Shaping a minibinder against the calponin-homology domain of Nesprin-2

The target is the calponin-homology domain of human Nesprin-2: MSARKALLLWAQEQCATYESVNVTDFKSSWRNGMAFLAIIHALRPDLIDMKSVKHRSNKDNLREAFRIAEQELKIPRLLEPEDVDVVDPDEKSIMTYVAQFLQYSK

The starting binder is a two-helix miniprotein of 69 residues: QEEIPQEYLERALAPYKKLRRRKLELEEKLKENGESKELEKQIAALEEPIEDLSEILDHFIDYVVEQSQ

The site has a largely nonpolar surface and a charged edge. Binder Leu9 and Leu13 lie against target Leu78 and Thr96, while binder Phe60, Ile61 and Val64 follow the target helix from Met95 to Gln103. At the edge, binder Lys17 and Arg21 pair with target Asp83, Arg20 with target Asp90, and Asp58 with target Lys92. Below, residues numbered above 69 are the target's, and the rest are the binder's unless marked. All structures, gains, losses and ties are computed estimates, not measurements.

In the first round, L24I+F60Y+S68A is evaluated for binding, and the prediction is neutral. Tyr60 keeps the phenylalanine's contacts with Thr96, Ala99 and Gln100 and adds a hydrogen bond to Gln103, without evident benefit. Ala68 rests against Leu102 and Lys106 as serine does, and position 24 stays outside the interface. The starting design remains the running best.

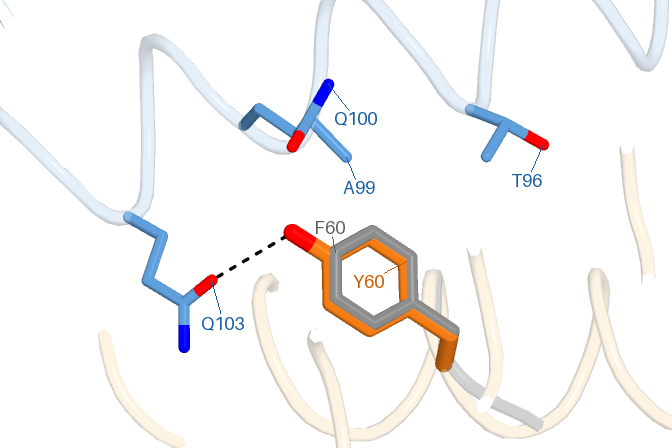
F60Y is shown with the old side chain in gray, the new one in orange, and target Thr96, Ala99, Gln100 and Gln103 in blue. Here and below, any dashes link polar atoms that lie close in one sampled model; the text follows the consensus of the predictions, so the two can differ.

If the binder acquires E2P+R21V+E25G+S68A, the complex is predicted to be about as stable as before. Val21 gives up the salt bridge to Asp83, which may be dispensable because Lys17 also pairs with that carboxylate. Positions 2 and 25 make no lasting contact. The changes are set aside.

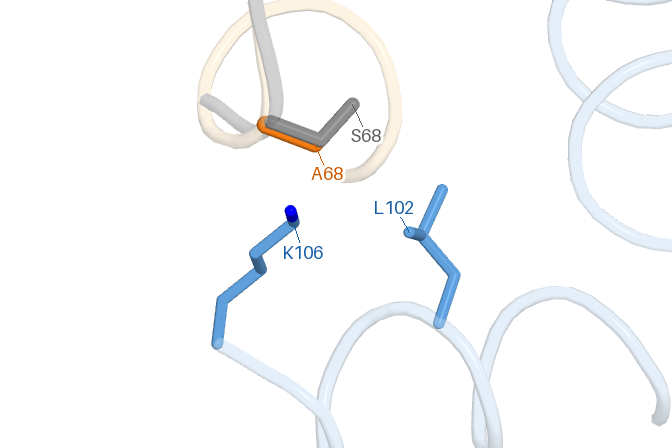
S68A is shown with target Leu102 and Lys106.

The R21V+E55A+F60Q form is predicted to perform better than the running best, and replaces it. Gln60 only grazes Gln100 and Gln103, giving up the ring's packing, but binder Glu3 now hydrogen-bonds to Gln103 and Arg20 settles against Asp90. The Arg21 bridge goes, and position 55 stays clear of the target. A flexible polar side chain at 60 may make room for Glu3, although no single change can take the credit.

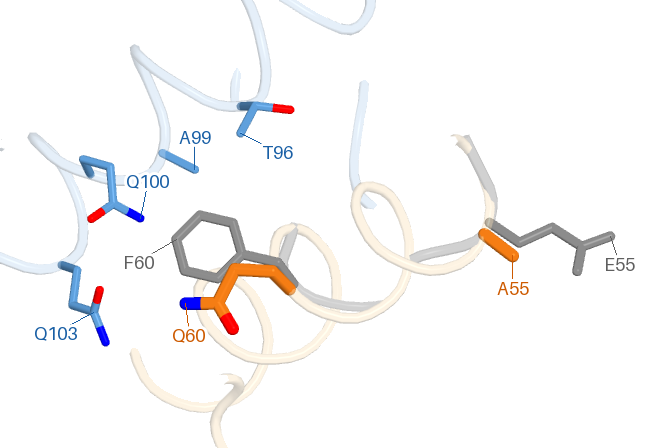
F60Q and E55A are shown with target Thr96, Ala99, Gln100 and Gln103.

The computed outcome of E10M+L24Y+D58Y+Y63S is a large loss, and the set is dropped. Met10 keeps the contacts with Pro76 and Leu78, while positions 24 and 63 lose marginal ones. Tyr58 lies against Lys92 and Met95 but cannot replace the aspartate's salt bridge. Leaving Lys92 without that countercharge is a plausible cost, as is the loss of the Glu3 hydrogen bond.

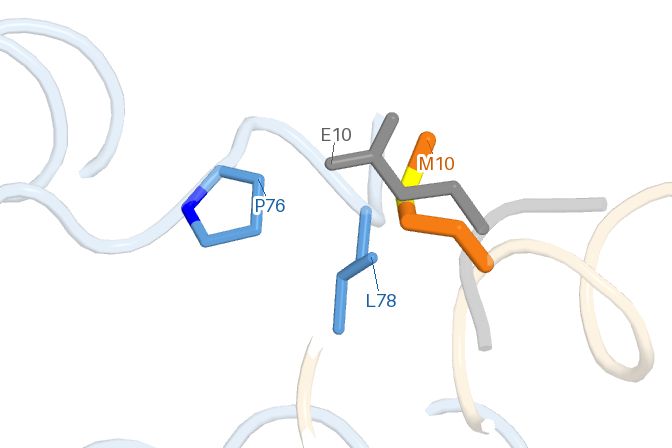
E10M is shown with target Pro76 and Leu78.

The binder is next altered by K29Q+S54A+S68A. Its predicted grip stays much as it is, and the running best stands. Ala54 lacks the hydroxyl that bonds to Lys92, Ala68 touches Leu102 but not Lys106, and position 29 is away from the interface. The serine's bond to Lys92 seems expendable here, perhaps because Asp58 still holds the lysine.

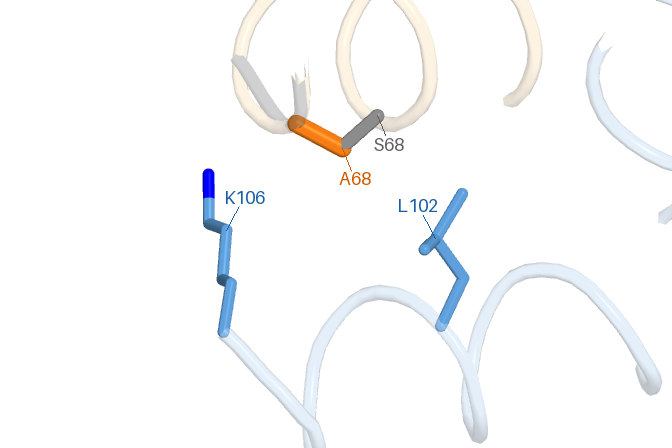
S68A appears beside target Leu102 and Lys106.

With E47K+E51A+S54A+S68A, predicted binding weakens, and the changes are discarded. Both serine replacements are tolerated in the previous round, so suspicion falls on positions 47 and 51, though neither steadily touches the target. Removing negative charge may make this helix less welcoming to Lys92. The Glu3 bond to Gln103 also disappears.

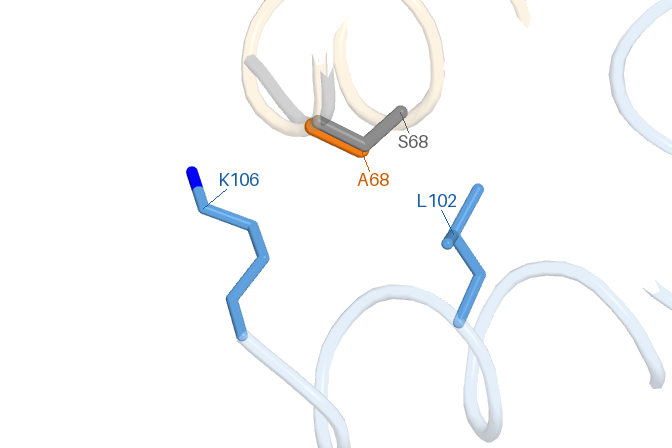
Target Leu102 and Lys106 are drawn around S68A.

E3T+Q6W+L13N+I61W is evaluated next, and the prediction is strongly unfavorable, so it is not kept. The model cannot place this binder reliably, leaving only the old contacts as a guide. Glu3 bonds to Gln103, Gln6 touches Pro76, Leu13 covers Leu78, Ser93 and Thr96, and Ile61 fits against Met95 and Thr96. Polar asparagine and bulky tryptophan could spoil the central packing of both helices.

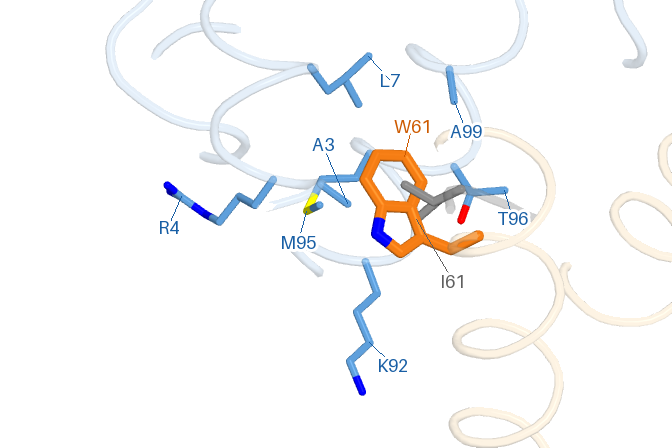
I61W is shown with target Ala3, Arg4, Leu7, Lys92, Met95, Thr96 and Ala99.

Given L39V+E48K+S68A, the complex is expected to be about as stable as before, and the running best is unchanged. Positions 39 and 48 lie outside the interface, and Ala68 preserves the serine's contacts. It appears that not every charge reversal on the second helix is costly.

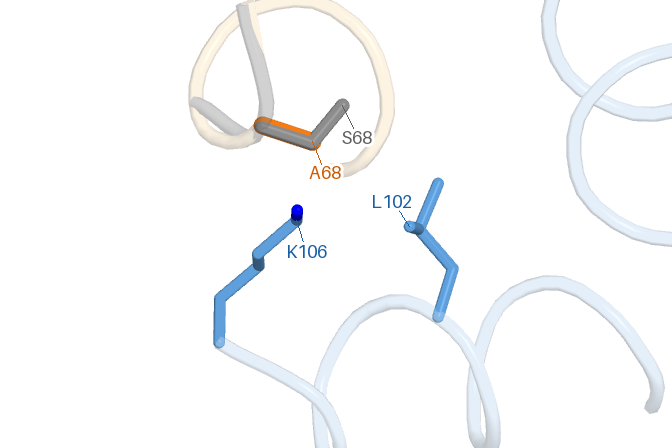
S68A is drawn with target Leu102 and Lys106.

The I61M+S68Q+Q69F form is predicted to perform worse than the running best, and is left behind. Met61 keeps Met95 but loses Thr96, Gln68 bonds to Lys106 but leaves Leu102, and Phe69 merely brushes target Met1. Branched isoleucine and a small residue at 68 may fit this surface more closely than longer side chains do.

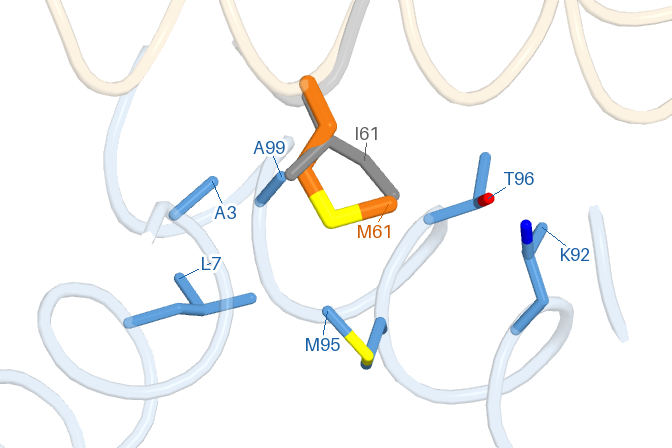
I61M is shown with target Ala3, Leu7, Lys92, Met95, Thr96 and Ala99.

The modelled outcome of A55E+Q60Y+S68A is a loss, so the running best stays. Tyr60 restores ring packing against Thr96, Ala99 and Gln100 and bonds to Gln103. Meanwhile Glu3 loses Gln103, Leu9 loses Thr96 and Glu10 loses Pro76. Contacts at 55 and 68 are unaltered, which suggests that the ring gains its place at the expense of the binder's N-terminal segment.

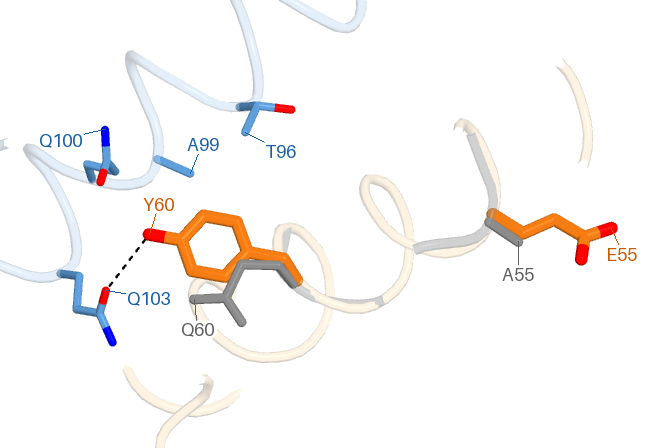
Q60Y and A55E are shown with target Thr96, Ala99, Gln100 and Gln103.

The binder is then altered by E2P+P15I+E25G+S68A. Its predicted grip tightens slightly, and this becomes the running best. The contacts do not explain the gain, since Ala68 keeps the same partners and the other positions have none. Removing a proline may steady the first helix beside Tyr16 and Lys17, but that change is not tested alone.

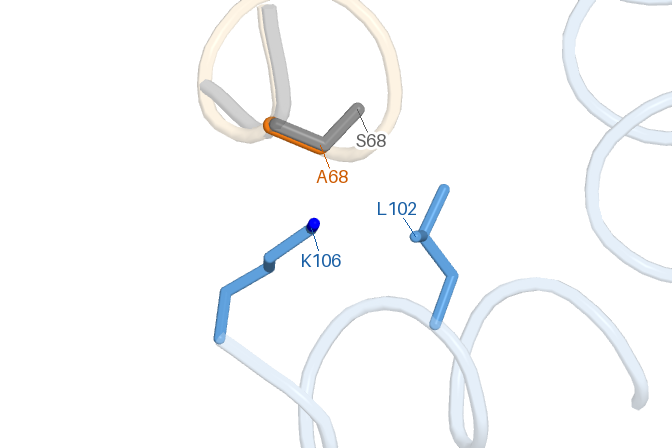
S68A is seen alongside target Leu102 and Lys106.

With L24V+K29Q+H59Q+D62N, predicted binding improves slightly, and the changes are carried forward. Asn62 skims target Ala3 just as aspartate does, and the others make no persistent contact. Again the interface offers no clear cause.

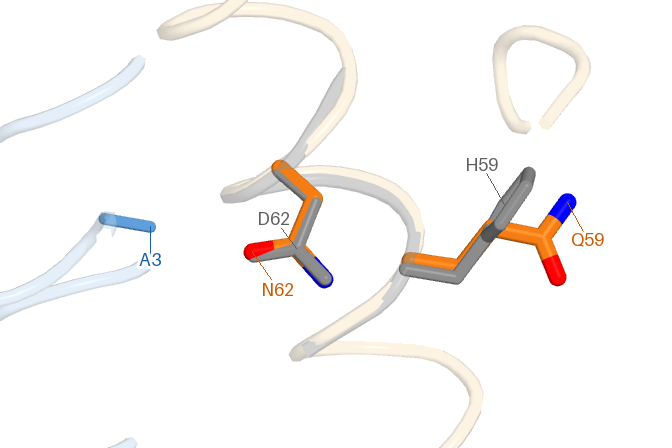
D62N and H59Q are shown with target Ala3.

V21R+L39I+A55E+N62D is evaluated, and the computed call is neutral, so it is not adopted. Arg21 regains its salt bridge to Asp83, Leu9 slips from Thr96, and contacts at the other changed positions stay as they are. Restoring Arg21 and Glu55 without evident cost points indirectly to Gln60 as the useful change of the third round.

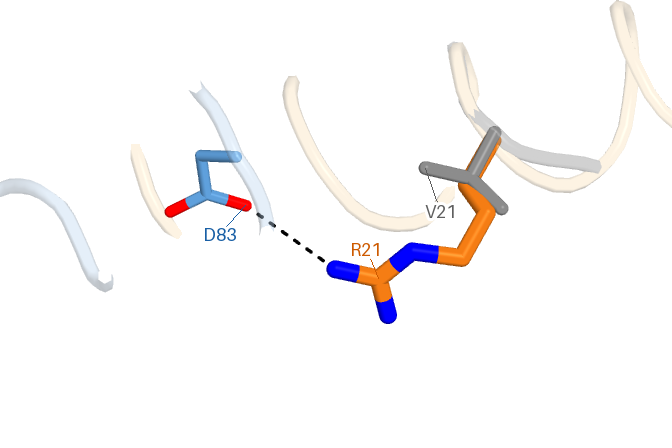
V21R is shown with target Asp83.

If the binder takes on Q1S+E7D+K23Q+S36D, the modelled complex is about as stable as before. None of these positions engages the target steadily in either form, and the running best stands.

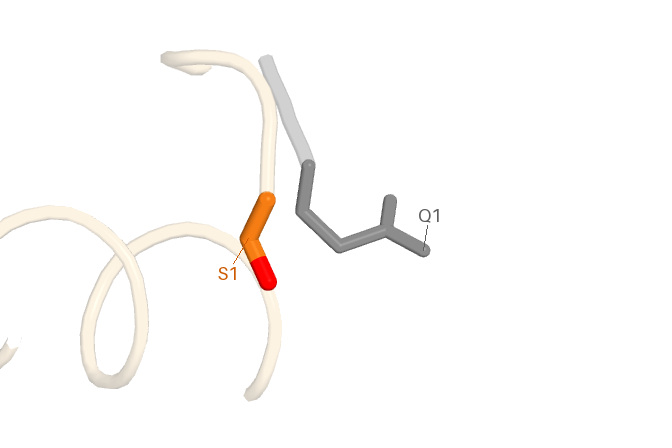
Q1S is shown, with no target residue near enough to draw.

The Q1S+E27Q+E35P+E38D form is predicted to perform on a par with the running best. These loop and helix positions also stay outside the interface, and the changes are not kept.

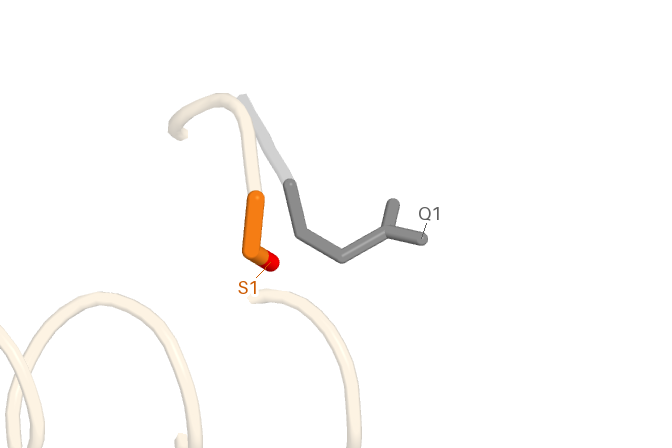
Q1S appears without target residues, none being close by.

The predicted outcome of R11K+I15P+E27K+Q60H is a loss, and the set is dropped. His60 gains a hydrogen bond to Gln100, but Glu3 lets go of Gln103 and Leu13 of Thr96. Positions 11, 15 and 27 have no steady target partner. A ring at 60, the returning helix proline, or both may be responsible.

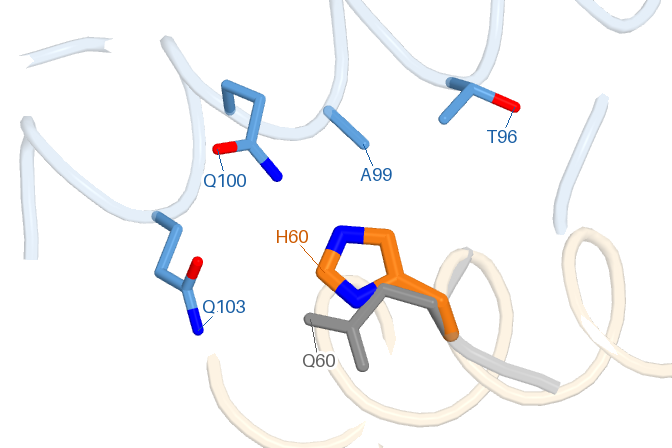
Q60H is shown with target Thr96, Ala99, Gln100 and Gln103.

The best design comes from the twelfth round, carries E2P+P15I+R21V+L24V+E25G+K29Q+E55A+H59Q+F60Q+D62N+S68A, and is predicted to be far better than the start, with a confidently modelled interface: QPEIPQEYLERALAIYKKLRVRKVGLEEQLKENGESKELEKQIAALEEPIEDLSAILDQQINYVVEQAQ

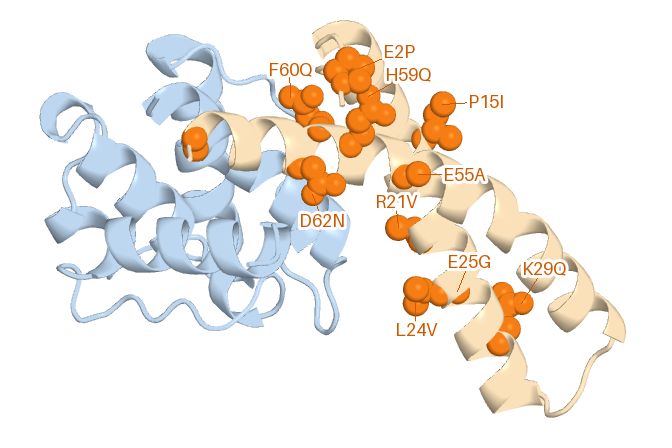
The final complex is shown with the target in pale blue, the binder in pale orange, and side chains that differ from the start as orange spheres.

The predictions favor a binder that lays aliphatic side chains along the site: Leu9 and Leu13 around target Thr96 and Leu78, Ile61 on Met95 and Thr96, and Val64 on Ala99, Leu102 and Gln103. At the charged edge they favor complementary partners, with Lys17 for target Asp83, Tyr16 and Arg20 for Asp90, and Asp58 for Lys92. An extra bridge from position 21 appears unnecessary. Glutamine is favored at 60, with Glu3 reaching target Gln103, and a small alanine or serine suits 68.

Because the changes come in groups, the cautions are inferences. The predictions argue against rings at 60, losing the negative charge at 58, a polar residue at 13, longer or bulkier side chains at 61, and perhaps proline at 15.